# Editing an antibody Fv against a DUF2249 protein

The target was a DUF2249 domain-containing protein from Mesorhizobium: MEDSMGGKARTNLQGRMAEPYDVRRLHPAKKQSAVMSMFDSLEPGHAISVVLDFDPARLKRRFEAFFADDFTWICLELGPREWLVEIGRRKPAR

The starting heavy and light chains, each numbered sequentially, were: VH: EVQLVESGGGLVQPGGSLRLSCAASGFTFDDEEFHWVRQAPGKGLEWVAATDTSDGDTTYADSVKGRFTISADTSKNTAYLQMNSLRAEDTAVYYCAREYGPGYGLLYYWGQGTLVTVSS VL: DIQMTQSPSSLSASVGDRVTITCRASQSILKMLAWYQQKPGKAPKLLIYSASKLRSGVPSRFSGSRSGTDFTLTISSLQPEDFATYYCQQLFEFSTFGQGTKVEIK

This is the structural model for those sequences.
């Protein structure tokens, strides 16, 4: 299968990225869209950790608006300069 | 009751400047995103600029970057669009719009618009 | 930048017709698309968000769908108050509107 660079995440055998996905050097307009694309590419039950240089509250609200019931959100490191957030994709309900 | 009222439109010569205002009422101004969207006569909608009143972040469409400046004064519940180096193609009705909630991106509240005409 | 190509530019229809309007994004925007209705001399009104979710108070004859980068607004049975211009808006990176589709009375 061709790897679409449309946001497919790379994860370890336990469904977590080997290294955090760091958006700090991306253009400001692409930081949130990059995170959302990586999330969209996750297999159910898998997660990514992301490094952000902005308060993630608005990004979390976009997840609530567009991915409600499909994501988990754990803030691992709090700012004010740098946030580490784990974003997981829920498994489908049985 | 949420209301947005634009003002400051008018006739201006090419190369001139104009400042638009968007007076807001019925909500707290200091935790929202405001947008300017324009519509040339008989044409479609074009997003112009946005500002986040909580941290002052601004974004602009390429067509206005470097010429227009969006700002807000939370003490007056008013957003502004300073338009410099105006061109004929900037002729439009300018709408002020506000998101449904912080970070949603959805333009739920709109003003009535104010007409800007750039003509010799 | 992300371009939204909306079609058709205009259409003529009768009350009771099924109307379909399409927007195509130049790249993936996930489901981050909204639809607006605008009547002459009025500001636009939000109808649909997240590609398919209706704003509260919008009649159920309006629906939205997504297939990849193609998005569709459908009016199942056109009513007199539905003659208007419709715009899509992508919300993925910045904000970009489609060119609009004018729905006119036949």
């Amino acid at each position: 299968m061709e790897d679409s660079m449309g946001g497919k995440a790379r994860t370890n055998l336990q469904g977590r990225m080997a290294e955090p996905y760091d958006v700090r050097r991306l253009h400001p307009a692409k930081k949130q869209s990059a995170v959302m694309s990586m999330f969209d590419s996750l297999e159910p039950g898998h997660a990514i950790s992301v490094v952000l240089d902005f308060d993630p509250a608005r990004l979390k609200r976009r997840f609530e608006a567009f991915f409600a019931d499909d994501f988990t959100w754990i803030c691992l490191e709090l700012g004010p300069r740098e946030w580490l957030v784990e974003i997981g994709r829920r498994k489908p309900a049985r | 009751e949420v209301q947005l009222v634009e003002s400051g439109g008018g006739l201006v010569q090419p190369g001139g400047s104009l400042r638009l205002s968007c007076a807001a009422s019925g909500f707290t101004f200091d935790d929202e995103e405001f947008h300017w969207v324009r519509q040339a006569p008989g044409k479609g909608l074009e997003w112009v600029a946005a500002t986040d009143t909580s941290d002052g972040d601004t974004t602009y469409a390429d067509s206005v970057k470097g010429r227009f400046t969006i700002s807000a004064d939370t003490s007056k519940n008013t957003a502004y669009l300073q338009m410099n180096s105006l061109r004929a193609e900037d002729t439009a009705v300018y709408y002020c719009a506000r998101e449904y909630g912080p970070g949603y991106g959805l333009l739920y509240y709109w003003g009535q618009g104010t007409l800007v005409t750039v003509s010799s | 930048d992300i371009q939204m190509t909306q079609s058709p530019s205009s259409l003529s229809a009768s009350v009771g017709d099924r109307v379909t309007i399409t927007c195509r994004a130049s790249q993936s925007i996930l489901k981050m698309l909204a639809w607006y209705q605008q009547k002459p001399g009025k500001a636009p009104k939000l109808l649909i968000y997240s590609a398919s979710k209706l704003r509260s108070g919008v009649p159920s004859r309006f629906s939205g769908s997504r297939s990849g980068t193609d998005f569709t607004l459908t009016i199942s049975s056109l009513q007199p108050e539905d003659f208007a211009t419709y715009y899509c808006q992508q919300l993925f990176e910045f904000s970009t509107f489609g060119q609009g589709t004018k729905v006119e009375i036949k």

All structures and binding outcomes here are computed predictions, untested by experiment.

Variant 1. Heavy F34L and D55T replaced two residues with no steady hold on the target. Per the model, the pair probably did not alter affinity relative to the parent (the best design so far, here the starting one). Neither new side chain engaged the target, which likely explains the tie, and both edits were dropped.

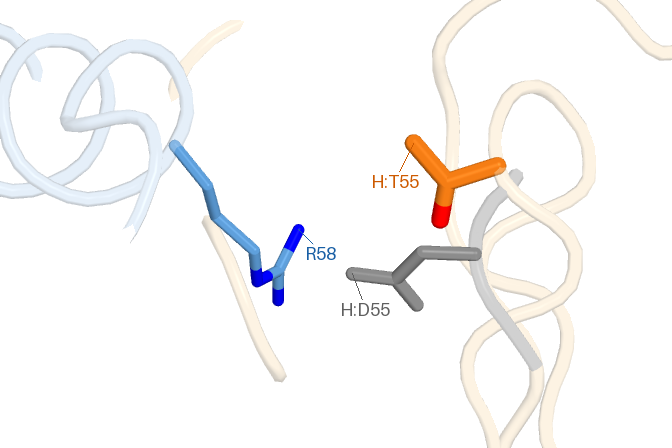
Heavy D55T near target Arg58, with the old side chain in gray, the new one in orange and the target in blue. Here and below, any dashes link polar atoms that lie close in one sampled model; the text counts only contacts that most of the models share.

Variant 2. Heavy Y104Q changed a tyrosine resting on target Arg61 and Ala65, while light L91F changed a leucine that touched target Phe66 and hydrogen-bonded through its backbone to Arg62. The computed call was that binding went down. Phe91 preserved the leucine's contacts, but Gln104 shifted to target Arg58 and Arg62. Light Lys31 lost a hydrogen bond to the target's Phe66 backbone, and light Phe92 left target Met36. These losses may have outweighed the new contacts, though neither edit could be blamed alone. The parent stayed.

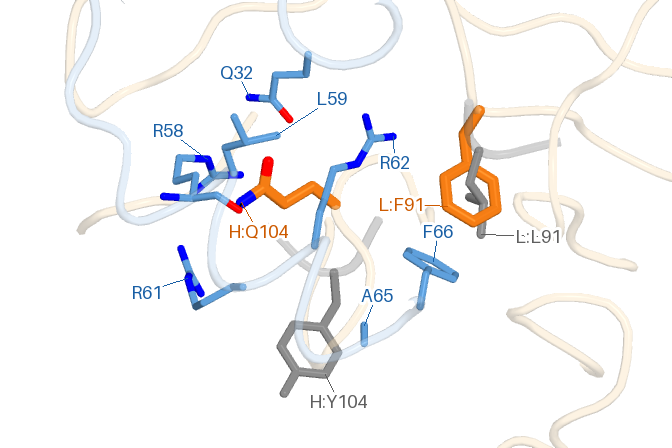
Heavy Y104Q and light L91F, with target residues including Arg58, Arg61, Arg62, Ala65 and Phe66.

Variant 3. Heavy Y104T put a small, branched side chain in place of the same CDR-H3 tyrosine on target Arg61 and Ala65. The edit was predicted to make the antibody bind better. Thr104 kept both contacts, and heavy Asp31 gained a salt bridge to target Arg61. A compact residue may have let the loop settle more comfortably against the target helix. This variant became the parent.

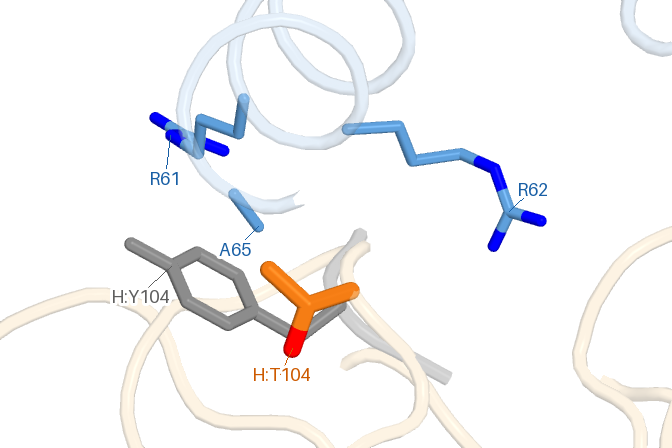
Heavy Y104T beside target Arg61, Arg62 and Ala65.

Variant 4. Heavy D52N neutralized an aspartate paired with target Arg58, and light L91H replaced the leucine beside target Arg62 and Phe66. Predicted affinity diminished versus the parent. Asn52 still lay against Arg58 but could not form the salt bridge, while His91 retained the leucine's contacts. The missing charge was a plausible cause, although a more polar residue against the target's Phe66 could also have contributed. Both edits were discarded.

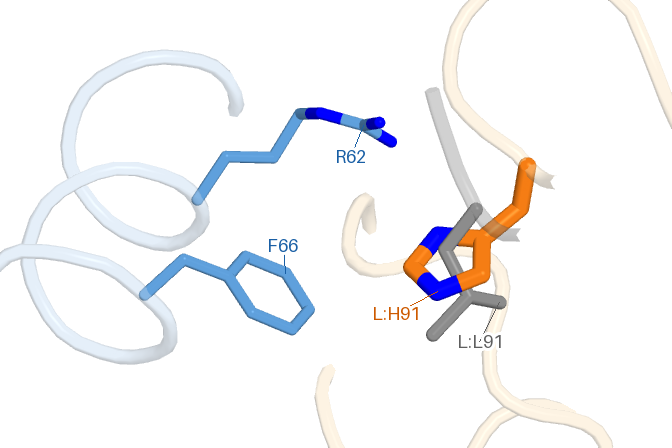
Light L91H beside target Arg62 and Phe66.

Variant 5. Heavy D30R reversed the charge of a CDR-H1 residue that had no lasting target contact. Carrying it, the modelled complex appeared about as stable as the parent. Arg30 also stayed clear of the target, presumably too far away for its charge to matter. The edit was not kept.

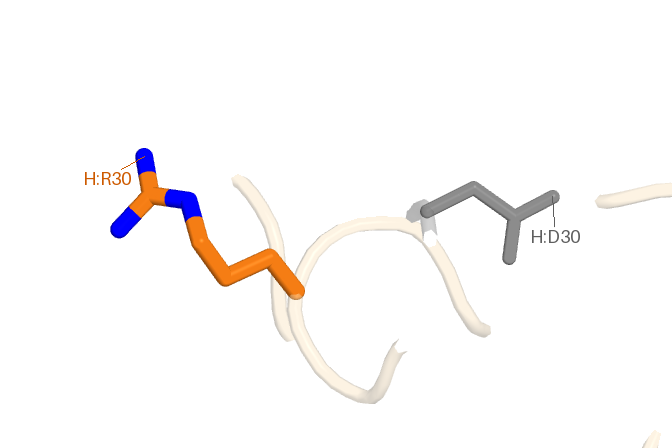
Heavy D30R, with the old binder laid onto the new pose and no target residue close enough to draw.

Variant 6. Light F94Y added a hydroxyl to the CDR-L3 ring lying against target Ala29. Per the model, this probably left affinity unchanged. Tyr94 made the same contact, and its hydroxyl apparently found no partner on the target. The parent stayed.

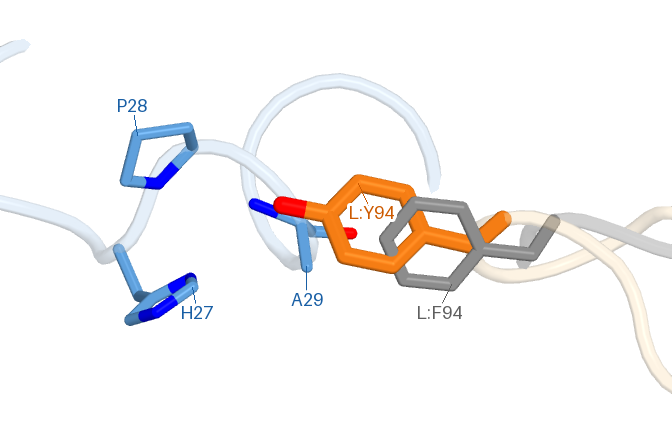
Light F94Y near target His27, Pro28 and Ala29.

Variant 7. Heavy D31E lengthened the acidic side chain that formed a salt bridge with target Arg61. The predicted call was flat binding. Glu31 only grazed Arg61, suggesting that this bridge contributed little and was not the main benefit of heavy Y104T. Asp31 was retained.

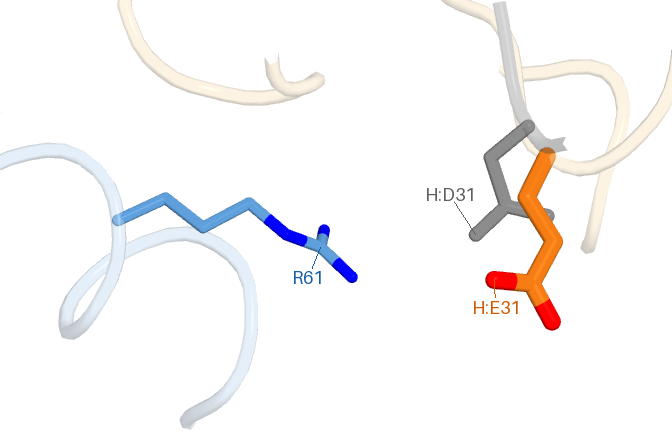
Heavy D31E beside target Arg61.

Variant 8. Light Y49F removed the hydroxyl from a framework tyrosine that just brushed target Ala65. The antibody was predicted to bind essentially no differently. Phe49 made the same faint contact, so the hydroxyl seemed dispensable. The edit was not carried forward.

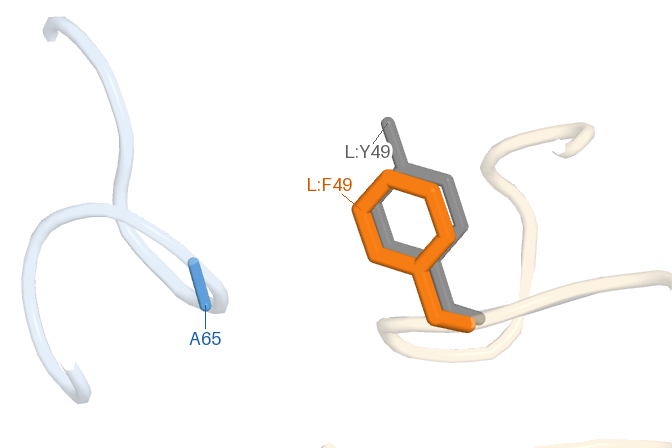
Light Y49F beside target Ala65.

Variant 9. Heavy S54D placed an acid where a CDR-H2 serine had lightly touched target Arg58. Computed affinity remained at about the parent's level. Asp54 made no steady target contact, and heavy Asp31 lost its bridge to target Arg61. Merely placing a negative charge near an arginine was apparently not enough, and the parent stayed.

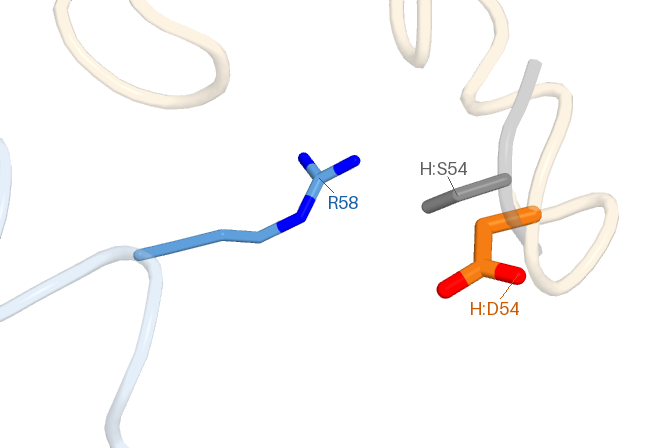
Heavy S54D near target Arg58.

Variant 10. Heavy G103L and T104Q changed neighboring CDR-H3 residues: the glycine's backbone hydrogen-bonded to target Arg62, and the threonine sat against Arg61 and Ala65. Carrying both, the modelled complex appeared far less stable than the parent. Leu103 lost the hydrogen bond and hardly reached Ala65, while Gln104 traded the threonine's contacts for Arg62. The added bulk probably disturbed the loop's fit, but the two effects could not be separated. Both edits were dropped.

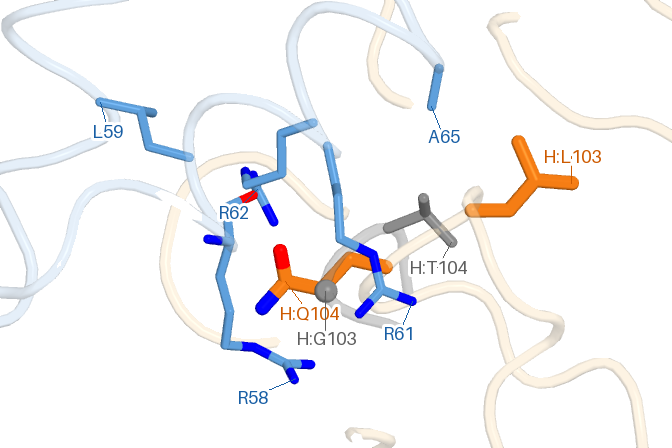
Heavy G103L and T104Q, with target Arg58, Leu59, Arg61, Arg62 and Ala65.

Variant 11. Heavy G103W replaced that same glycine at target Arg62, and light L30H replaced a leucine nestled against target Met36 and Asp40. Per the model, the pair probably lowered affinity by a wide margin. The complex could not be placed reliably, so its new contacts were unknown. Tryptophan might have crowded the loop, or histidine might have suited the target's methionine poorly. The parent stayed.

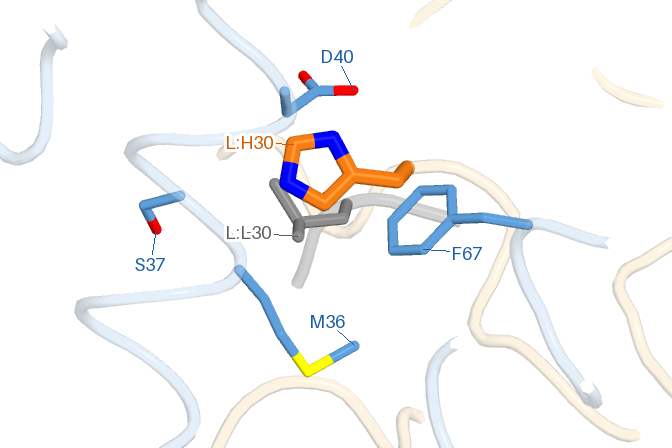
Light L30H with target Met36, Ser37, Asp40 and Phe67, in an uncertain pose.

Variant 12. Light M32V shortened a CDR-L1 side chain that touched target Met36 and Phe66. The computed call was that binding went up. Val32 kept only the Phe66 contact, and light Lys31 lost its hydrogen bond to that residue's backbone. These losses did not explain the gain, though a compact, less flexible hydrophobic residue may have fitted the aromatic ring better. This variant became the parent.

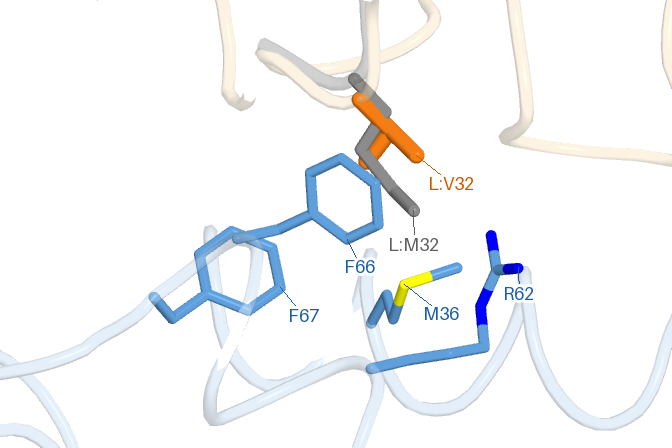
Light M32V among target Met36, Arg62, Phe66 and Phe67.

Variant 13. Heavy F34L revisited a position without steady target contact, and light F94G removed the ring resting on target Ala29. Together they were predicted to make the antibody bind better. Neither new residue held the target, and heavy Thr104 lost a backbone hydrogen bond to target Arg62, so the contacts offered no explanation. Glycine may have relaxed CDR-L3, but neither edit was tested alone. Both entered the new parent.

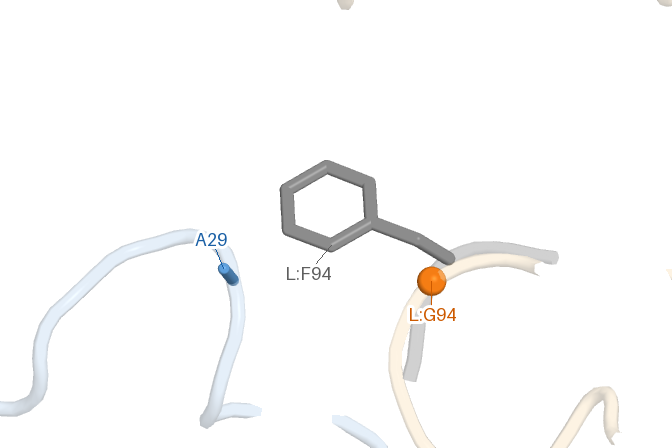
Light F94G near target Ala29.

Variant 14. Heavy G103L, now on its own, replaced the glycine whose backbone bonded to target Arg62. Predicted affinity fell below the parent's. Leu103 lost that bond and only skimmed target Ala65. Heavy Pro102 also lost its contact with target Arg58 and its backbone hydrogen bond to Arg61, and heavy Asp31 lost a salt bridge it had by then formed with Arg58. The loop probably needed glycine's small size or backbone freedom, consistent with variants 10 and 11. Gly103 was retained.

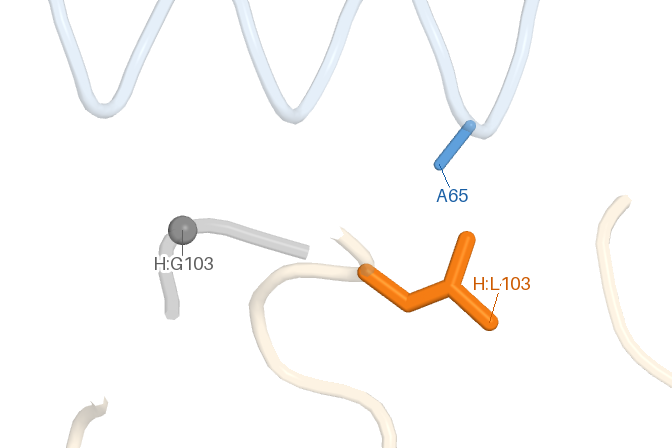
Heavy G103L near target Ala65, with the old binder laid onto the new pose.

Variant 15. Light K31F replaced a lysine that, in this parent, lay along target Phe67 and formed a salt bridge with Asp70. With this edit, the modelled complex appeared less stable. Phe31 touched target Phe66 and Phe67 but gave up the bridge, and light Phe92 lost contact with target Met36. Aromatic packing seemingly could not replace lysine's combination of a nonpolar stem and a charged tip. The edit was dropped.

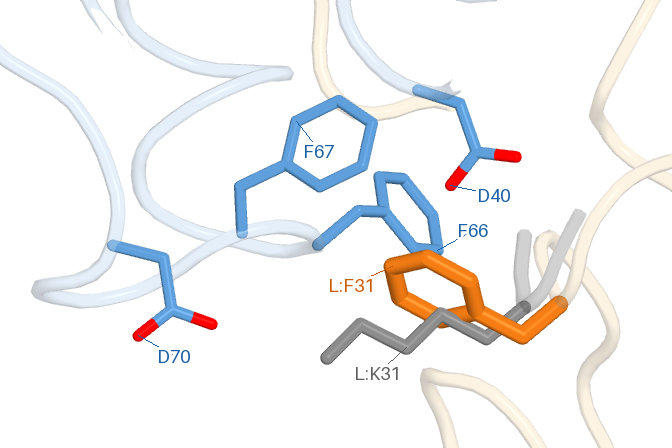
Light K31F among target Asp40, Phe66, Phe67 and Asp70.

Variant 16. Light L30E changed the leucine against target Met36 and Asp40, and light Y49F changed the tyrosine now resting on target Ala65. Per the model, the pair probably lowered affinity. Glu30 left Met36 and brought its negative charge close to Asp40, while Phe49 only grazed Ala65. Because Y49F alone had been neutral in an earlier parent, charge repulsion and lost hydrophobic contact at light position 30 were the likelier causes. Neither edit was kept.

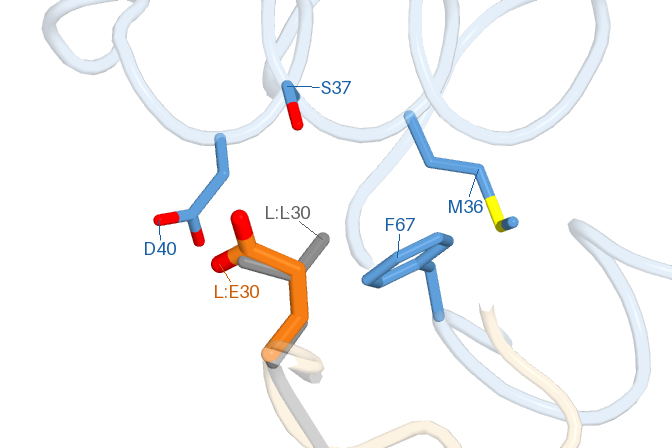
Light L30E among target Met36, Ser37, Asp40 and Phe67.

The best design was variant 13, which carried heavy F34L and Y104T with light M32V and F94G. Its interface was modelled with confidence, and it was predicted to bind far better than the starting antibody.

Its sequences were: VH: EVQLVESGGGLVQPGGSLRLSCAASGFTFDDEELHWVRQAPGKGLEWVAATDTSDGDTTYADSVKGRFTISADTSKNTAYLQMNSLRAEDTAVYYCAREYGPGTGLLYYWGQGTLVTVSS VL: DIQMTQSPSSLSASVGDRVTITCRASQSILKVLAWYQQKPGKAPKLLIYSASKLRSGVPSRFSGSRSGTDFTLTISSLQPEDFATYYCQQLFEGSTFGQGTKVEIK

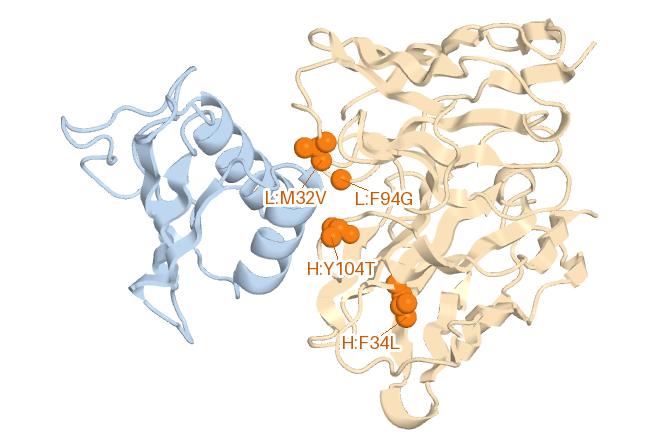
The final complex, with the target in pale blue, the binder in pale orange and side chains that differ from the start as orange spheres.

Against this target, the predictions favored acids on the heavy chain around target Arg58, supplied by Asp31, Glu33 and Asp52. They also favored a compact CDR-H3, with Pro102, Gly103 and Thr104 following target Arg61, Arg62 and Ala65. The target's hydrophobic Met36 and Phe66 were best met by nonpolar residues: light Leu30 and Phe92 at the former, and light Val32, light Leu91 and heavy Leu106 at the latter. Complementary charges flanked this patch, with light Lys31 paired to target Asp70 and light Glu93, which was never varied, to target Lys30. Light position 94 did not need a ring.

The predictions argued against bulk at heavy 103 and against trading the lysine at light 31 for phenylalanine. Less certainly, since these edits came in pairs, they disfavored glutamine at heavy 104, removing the charge at heavy 52, and placing an acid at light 30 beside target Asp40.